A phenylalanine near the end of the chain was the landmark of this site on a lipocalin-like protein from Christiangramia. In the starting complex, several parts of an 84-residue minibinder gathered around its ring. All structures and binding outcomes described here came from calculation, not from experiment.

Target sequence: MKNLLILLSVLFLTGCSSDDETISDTAIEGIWEKTSMLDSNEFDELDENMNYEYVIQYKFLDNGKFESYTFIRAIESSEIAGYMFKELGTFSVGNNRLTLLSDRWISQDDLGSLQSLQELSLNEEDIEWSFNYKLEQNTLIFNFDPCGPAEFCVGSITLNKVK

Starting binder: SSEEVEEIKKKLIRKVRKASGRGRISDEKIKEILQELLDENEDITEEDKEDLLDSLNDYLSENTSKENVFKILKKIFDEVFEKR

Predicted structure:
């Protein structure tokens, strides 16, 4: 029932128009990343003599599609040590809202092991979510809607444009 | 020992990170993950396990400003093990 209400709200805002996928997205197009320093030893798979970062990446394409990846990357070499999540789907923007419709793949095991993209397993399909966004120069900010009192939720993420 | 405590903390963070679909996780899921990890552990005392669970419950019940779950998870370990 909740997902139906969210879907109805999104349909009203988007008007089910393909124009939202192509017209509204020129400034958001590109590759955007949020990086954080990784606590040492969080993943046993990593080389203790290397420095790593946790990366959340969004790619917004000029055809109304997006890709999102979450992975660990060696800072010095930029080599990807492995992936935890990916999402593939479509996006639209309007009225300062970003709407994503996507499928989500996750790590196969309970401990969230680092895996290749091919090893990730499909977890959910046709997930729709919307949130406010703000685009300033080379930063893209997602301002998420609040959640209930018996939940934790990230309030916002700030992404920087790559290159 | 401190090595064993760090291992439990590491596993908790990894499991919560994986369970946090789109940056969202329920209080009940966090409690479930911690309980499972503690049930499997034979290296820390039952008193320390109870203190961890109590500390978590206190943080989860205190207020509506739950900005960063990982900050709270790290803090409960500091409270139980570093102030002794």
């Amino acid at each position: 029932m909740k997902n139906l209400l969210i879907l109805l709200s999104v349909l009203f805002l988007t008007g089910c128009s393909s124009d939202d996928e192509t017209i509204s997205d020129t400034a958001i197009e590109g590759i955007w990343e949020k990086t954080s320093m990784l606590d040492s030893n969080e993943f046993d798979e990593l080389d203790e003599n290397m420095n790593y970062e946790y990366v959340i990446q969004y790619k917004f394409l000029d055809n109304g599609k997006f890709e999102s990846y979450t992975f660990i990357r060696a800072i010095e070499s930029s080599e990807i040590a492995g992936y935890m999540f990916k999402e593939l789907g479509t996006f639209s923007v309007g009225n300062n809202r970003l709407t994503l419709l996507s499928d989500r793949w996750i790590s196969q095991d309970d401990l969230g092991s680092l895996q290749s993209l091919q090893e990730l397993s499909l977890n959910e399909e046709d997930i729709e979510w919307s949130f406010n966004y703000k685009l300033e120069q080379n930063t893209l900010i997602f301002n998420f809607d609040p959640c209930g009192p018996a939940e934790f939720c990230v309030g916002s993420i700030t992404l920087n444009k790559v290159k | 020992s401190s090595e064993e405590v760090e291992e439990i903390k590491k596993k908790l963070i990894r499991k919560v990170r994986k369970a946090s679909g789109r940056g969202r996780i329920s209080d009940e899921k966090i409690k479930e993950i911690l309980q499972e990890l503690l049930d499997e552990n034979e290296d820390i005392t039952e008193e320390d396990k109870e203190d961890l669970l109590d500390s978590l419950n206190d943080y989860l019940s205190e207020n509506t400003s739950k900005e960063n779950v990982f900050k709270i998870l790290k803090k409960i370990f500091d409270e139980v093990f570093e102030k002794r």

That phenylalanine was the target's Phe152, and the binder's short strand paired with the backbone beside it. The binder's first helix lay against two acidic target loops, around Glu42 and Asp110. Each candidate was made by editing the current lead, initially the starting binder.

The first candidate combined D27H and L60I, and predicted binding was improved. In the binder's second helix, His27 kept the aspartate's backbone hydrogen bond to target Ala150, while adding packing on Glu151 and Phe152 and a hydrogen bond to the Glu151 backbone. Ile60, in the third helix, touched Phe152 as leucine had. A ring in place of a negative charge near Glu151 was a plausible source of the gain, though the edits were not separated. Both were carried forward.

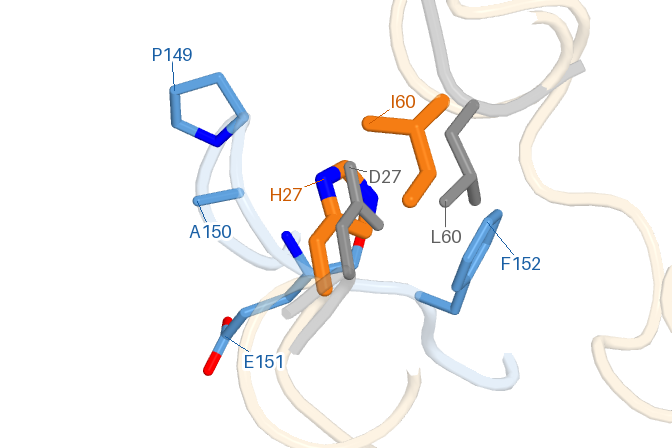
D27H and L60I near target Ala150, Glu151 and Phe152, with old side chains in gray, new ones in orange and target residues in blue. Throughout, dashed lines are the polar contacts of just the one model drawn; the description keeps to bonds found in a majority of the models.

With K10R and R22Q, predicted binding was essentially unchanged. Arg10, in the binder's first helix, preserved the salt bridge to target Asp44. In the following loop, Gln22 still lay against target Trp129 but gave up the arginine's salt bridge to Glu87, hydrogen bond to Ser102 and packing on Ile127. Those contacts may have been worth little, or their loss was offset. The lead stayed as it was.

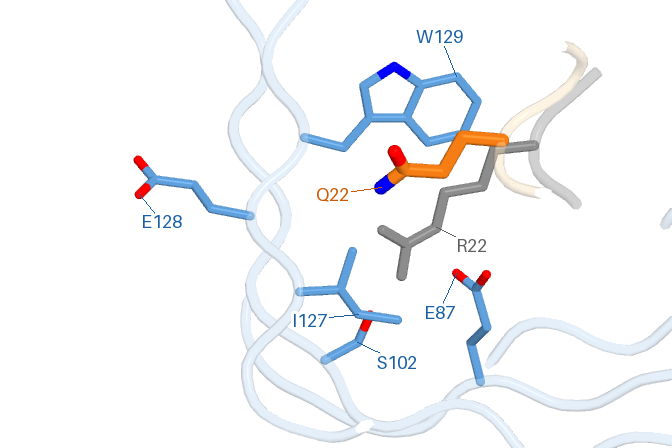
R22Q beside target Glu87, Ser102, Ile127 and Trp129.

K18T, R22N and I30L together were disfavored by the calculation. The binder's Lys18 had reached from the first helix to hydrogen-bond with the backbone of target Ser107 and Asp109, whereas the short threonine only touched Ile106. Asn22 retained just the Trp129 contact, and Leu30 stayed on Phe152. Since shortening residue 22 had just been tolerated, the lost reach of Lys18 was a reasonable suspect.

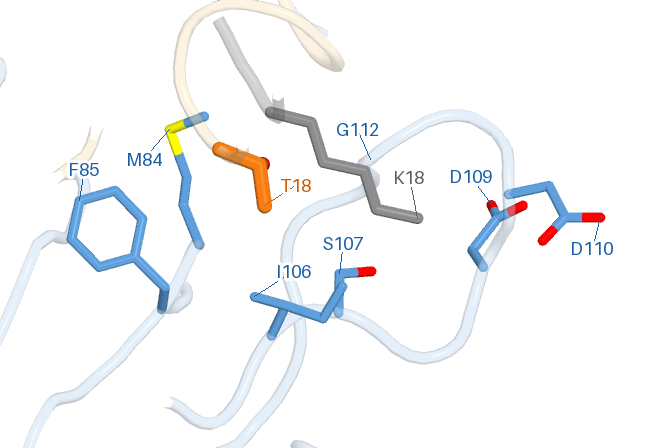
K18T with target Ile106, Ser107, Asp109 and Gly112.

The candidate bearing K10Y and I30V scored above the current lead. The binder's Tyr10 exchanged the salt bridge with target Asp44 for a hydrogen bond and packing with Asp39, and still rested on Asn41 and Glu42. Val30, in the second helix, remained on Phe152, and the binder's Ile25 now packed there too, perhaps because the smaller valine let the ring settle differently. Either edit could have been responsible, and both entered the lead.

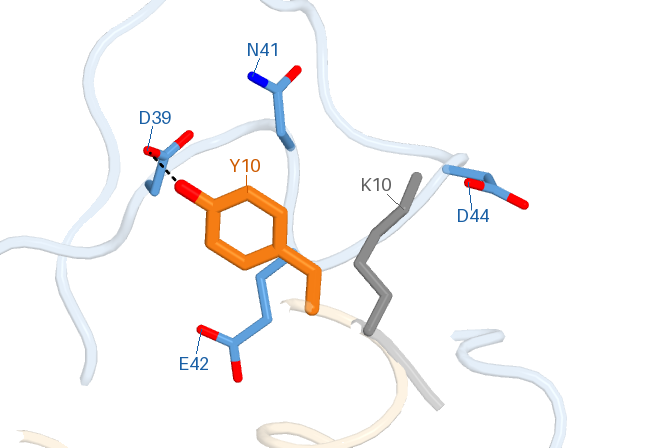
K10Y among target Asp39, Asn41, Glu42 and Asp44.

Predicted binding was weaker after Y10F and K18E. Lacking the hydroxyl, the binder's Phe10 lost target Asp39 and touched only Glu42. Glu18 made a backbone hydrogen bond to target Arg104 but forfeited the lysine's bonds to the backbone of Ser107, Gln108 and Asp109, along with a salt bridge to Asp110. A carboxylate cannot donate such hydrogen bonds and probably suited this acidic loop poorly.

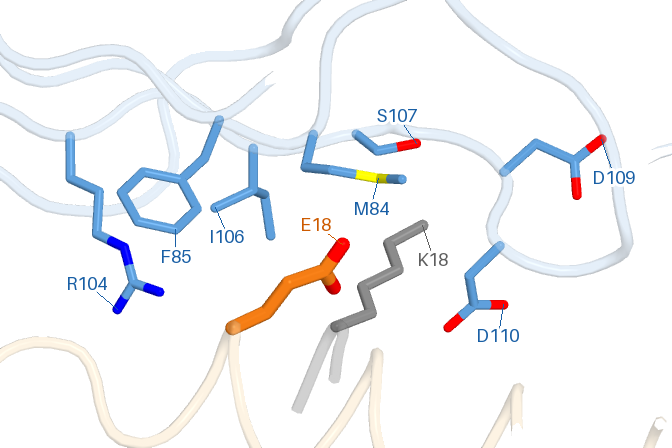
K18E near target Arg104, Ser107, Asp109 and Asp110.

T64N and K66L left predicted binding about the same. In the loop before the binder's last helix, threonine had only grazed target Phe152 and lysine had no lasting contact. Both new residues formed backbone hydrogen bonds with target Cys153, and Leu66 packed on Phe152 and Cys153. However, the binder's Ile72 left Phe152, so the new contacts may simply have replaced old ones. The pair was not adopted.

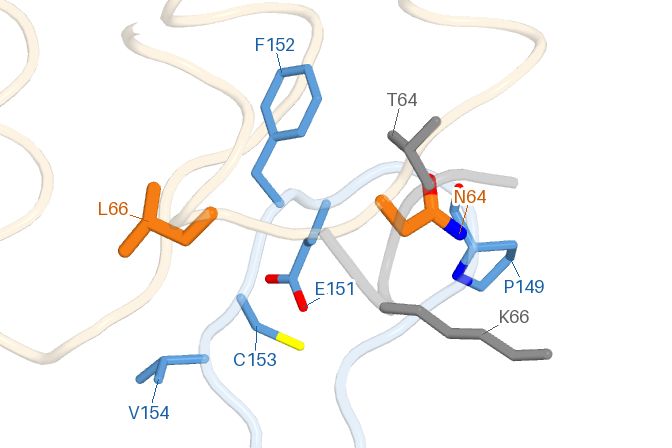
T64N and K66L beside target Phe152 and Cys153.

The pairing of R24H and H27W was computed to be strongly unfavorable. On the binder's strand, His24 stayed against target Cys153 but lost the arginine's salt bridge to Glu151. Trp27 packed on the same residues as histidine, without its hydrogen bond to the Glu151 backbone, and the binder's Ile60 came off Phe152. Losing the polar hold on Glu151 may have been the cost, possibly with crowding by the larger ring.

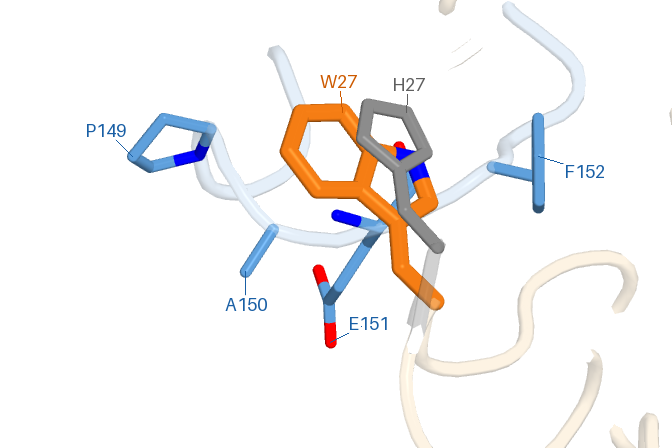
H27W against target Ala150, Glu151 and Phe152.

Next came Y10I, G23Y and T64N, and predicted binding was stronger. The binder's Gly23, in the loop before the strand, had offered only a backbone hydrogen bond to target Val154. Tyr23 kept that bond, set its ring among Ile56, Trp129, Phe144, Val154 and Ile157, and hydrogen-bonded to Tyr58. Such a greasy pocket with a polar partner is a natural home for tyrosine. Ile10 packed on target Asn41 and Glu42 without the bond to Asp39, and Asn64 had no persistent contact. Filling the pocket was the likeliest explanation, and all three edits were carried forward.

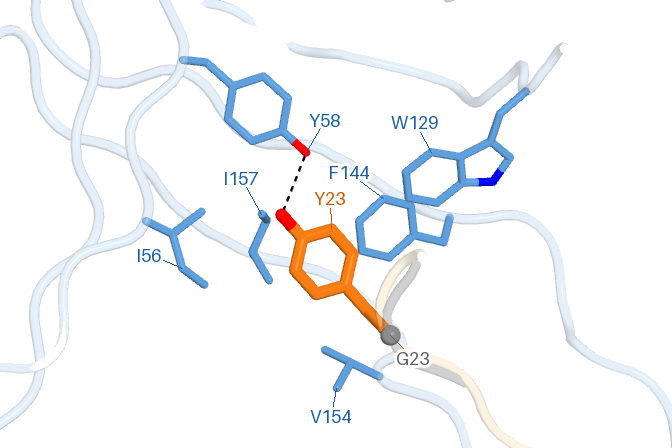
G23Y among target Ile56, Tyr58, Trp129, Phe144, Val154 and Ile157.

A candidate with Y23G and K66L scored below the current lead. Glycine emptied the target's pocket, leaving only the backbone bond to Val154. The binder's Leu66 again packed on Phe152 and Cys153, and both it and Asn64 bonded to the Cys153 backbone, but these additions apparently could not replace a buried aromatic ring.

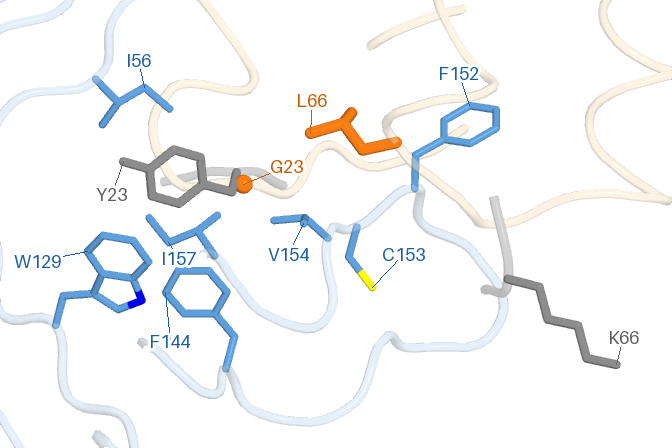
Y23G and K66L with target Trp129, Phe144, Phe152 and Cys153.

Predicted binding was reduced by I10Y, Y23G and N63S. The binder's Tyr10 recovered its hydrogen bond to target Asp39, and loop residue 63 stayed clear of the target as either asparagine or serine. The pocket was vacant again. Because this candidate largely restored the previous lead, it pointed to Tyr23, more than Ile10, as the source of the earlier gain.

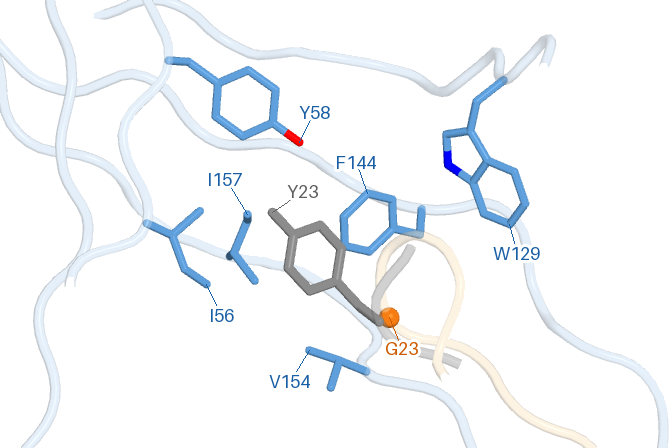
Y23G in front of target Ile56, Tyr58, Trp129 and Phe144.

When Y23G was combined with V69G, predicted binding was much weaker. Besides the loss of the tyrosine, the binder's last helix no longer held Val69 against target Phe152. Glycine offers no side chain for packing and tends to destabilize helices. The drop exceeded those of the other glycine-23 reversions, suggesting a separate cost at position 69.

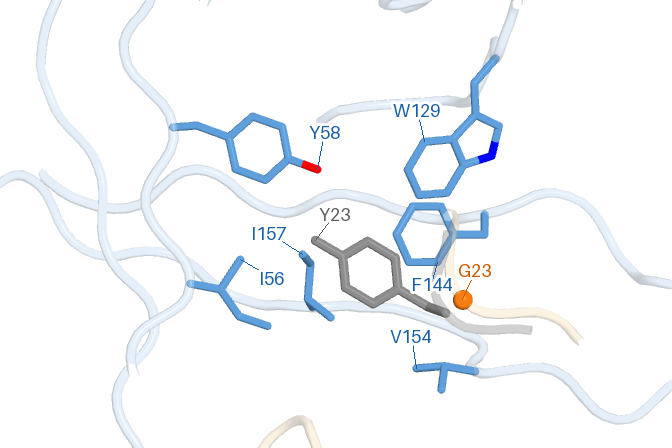
Y23G with target Tyr58, Trp129, Phe144 and Val154.

S65D with V69G was disfavored by the calculation. The binder's loop residue 65 made no lasting target contact before or after, while Gly69 only brushed target Phe152. The salt bridge from the binder's Arg24 to Glu151 also disappeared. With Tyr23 still present, the result supported a role for valine in enclosing Phe152, although an effect of the added charge could not be excluded.

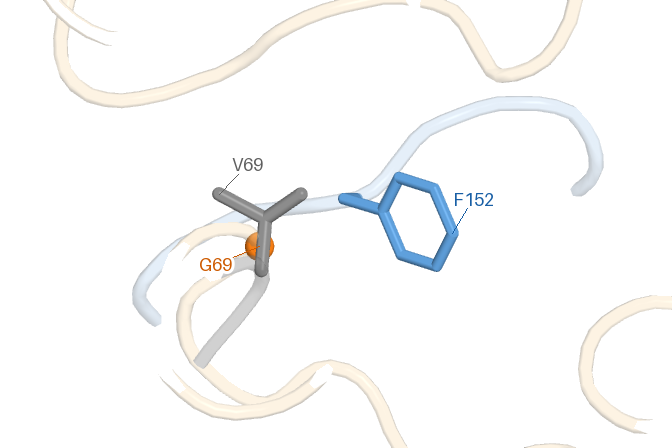
V69G next to target Phe152.

The candidate carrying K15N, Y23K and R24I fell far below the current lead in predicted binding. In the binder's first helix, Asn15 lost the lysine's salt bridge to target Asp110 and packing on Leu111. Lys23 touched Trp129 and Phe144 but missed Ile56, Ile157 and Tyr58, and it brought a charge to a largely nonpolar pocket. Ile24 packed on Trp129, Cys147 and Glu151 but could form no salt bridge. Any of these losses could have contributed.

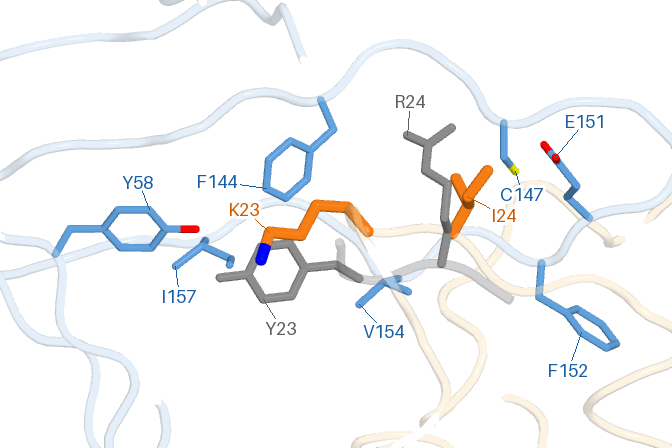
Y23K and R24I near target Tyr58, Phe144, Cys147 and Glu151.

I13F, Y23I and R24E sharply reduced predicted binding. In the binder's first helix, Phe13 lost the isoleucine's contact with target Glu42. Ile23, although hydrophobic, packed only on Trp129 and Phe144 and had no hydroxyl for Tyr58, so greasiness without reach appeared insufficient. Glu24 placed a negative charge beside target Glu151, presumably turning an attraction into a repulsion.

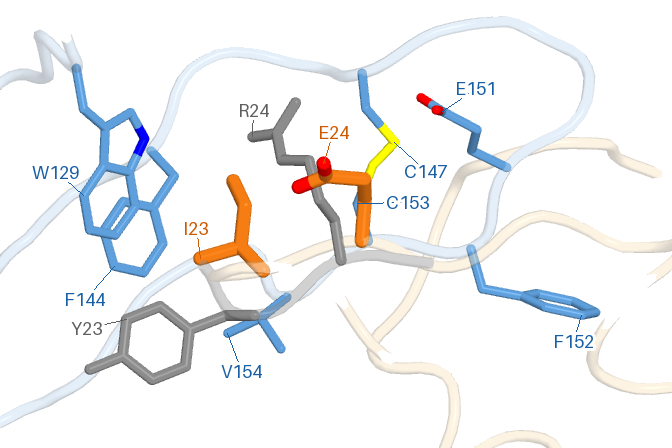
Y23I and R24E with target Trp129, Phe144, Cys147 and Glu151.

The calculation strongly disfavored the set R22M, H27N and L56V. The binder's Met22 kept the packing on target Ile127 and Trp129 and removed a positive charge that now lay near Arg104. Asn27 held on to Ala150 and Phe152 but lost both packing and hydrogen bonding with Glu151. Val56, in the third helix, gave up a marginal contact with Phe152. The histidine may have mattered, but these modest changes did not fully explain so large a fall.

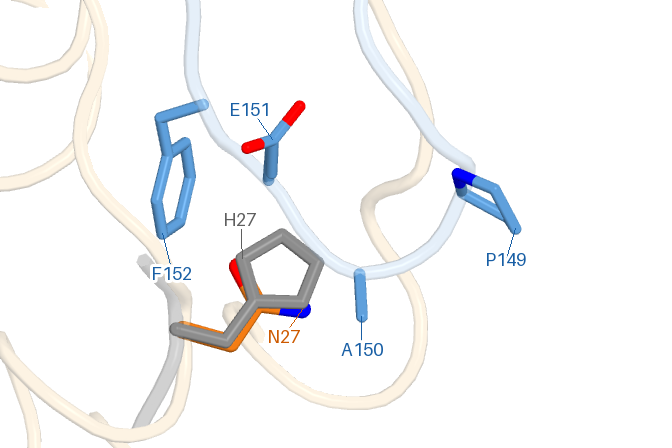
H27N beside target Ala150, Glu151 and Phe152.

With R14E and L56N, predicted binding was far weaker. From the binder's first helix, Arg14 had linked both acidic target loops, forming a salt bridge with Glu45, hydrogen-bonding to the backbone of Glu42 and Leu111, and packing on Phe43. Glu14 merely touched Glu42, Asn56 lost the leucine's faint contact with Phe152, and the binder shifted on the target. Charge reversal was a likely cause, though a polar residue at 56 may also have disturbed the binder's fold.

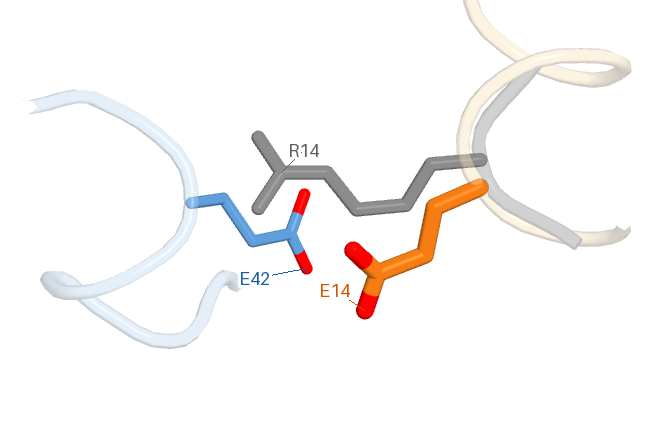
R14E near target Glu42, with the old binder laid onto the new pose.

R22A and I25Y yielded a candidate that scored far below the current lead. The binder's Ala22 retained target Trp129 but lost Ile127. On the strand, Tyr25 preserved the backbone hydrogen bond to Phe152 but no longer packed on its ring. Since glutamine at 22 had also lost Ile127 without evident penalty, a poor fit of the bulky tyrosine was the more tempting explanation.

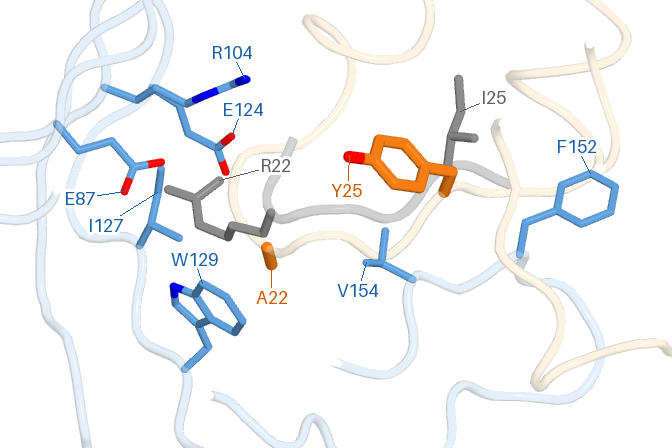
R22A and I25Y with target Ile127, Trp129 and Phe152.

The edits S26T and V30K were computed to be highly unfavorable. On the binder's strand, Ser26 had only skimmed target Ala150 and Glu151, while Val30 had packed on Phe152. No reliable pose emerged, so the new contacts could not be described. A charged lysine in the nonpolar cluster around Phe152 may have disrupted both interface and fold.

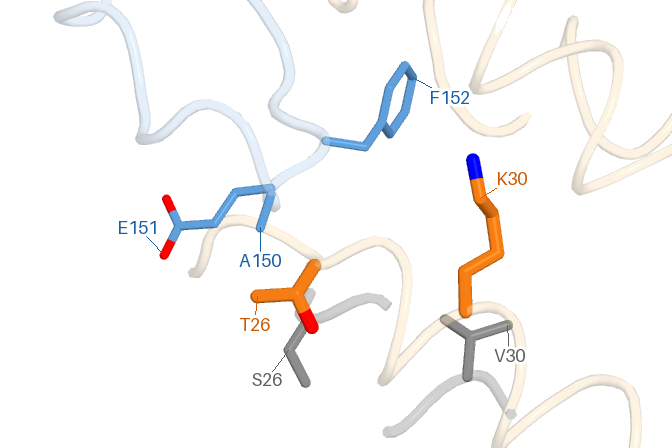
S26T and V30K with target Ala150, Glu151 and Phe152.

The best design overall was therefore the lead formed by Y10I, G23Y and T64N. It differed from the start by K10I, G23Y, D27H, I30V, L60I and T64N, and it had a confidently modelled interface and far stronger predicted binding.

Final binder: SSEEVEEIKIKLIRKVRKASGRYRISHEKVKEILQELLDENEDITEEDKEDLLDSLNDYISENNSKENVFKILKKIFDEVFEKR

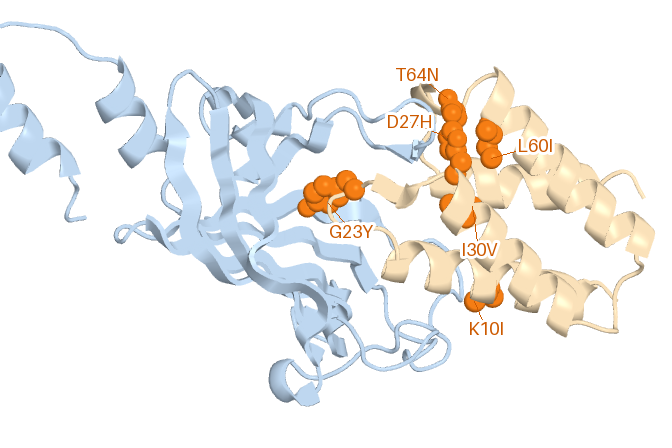
The whole final complex, with the target in pale blue, the binder in pale orange and side chains that differ from the start as orange spheres.

For this target, the predictions favored a binder that filled the pocket and enclosed the phenylalanine. Tyrosine at binder position 23 had the best support, with its ring among target Ile56, Trp129, Phe144 and Ile157 and its hydroxyl at Tyr58. Around target Phe152, the favored designs placed compact aliphatic side chains at binder positions 25, 30, 60, 69 and 72, with histidine at 27 and backbone pairing to Ala150, Phe152 and Val154. They also kept long, positive side chains facing the target's acids: Arg24 at Glu151, Arg14 and Arg17 at the Glu42 loop, and Lys15 and Lys18 at the Asp110 loop. Binder positions 10, 22, 64 and 66 appeared more permissive.

Because edits came in groups, the warnings were inferences. The predictions argued against glutamate at binder positions 14, 18 or 24, against glycine, lysine or isoleucine at 23, and against glycine, lysine or oversized rings in the cluster around target Phe152.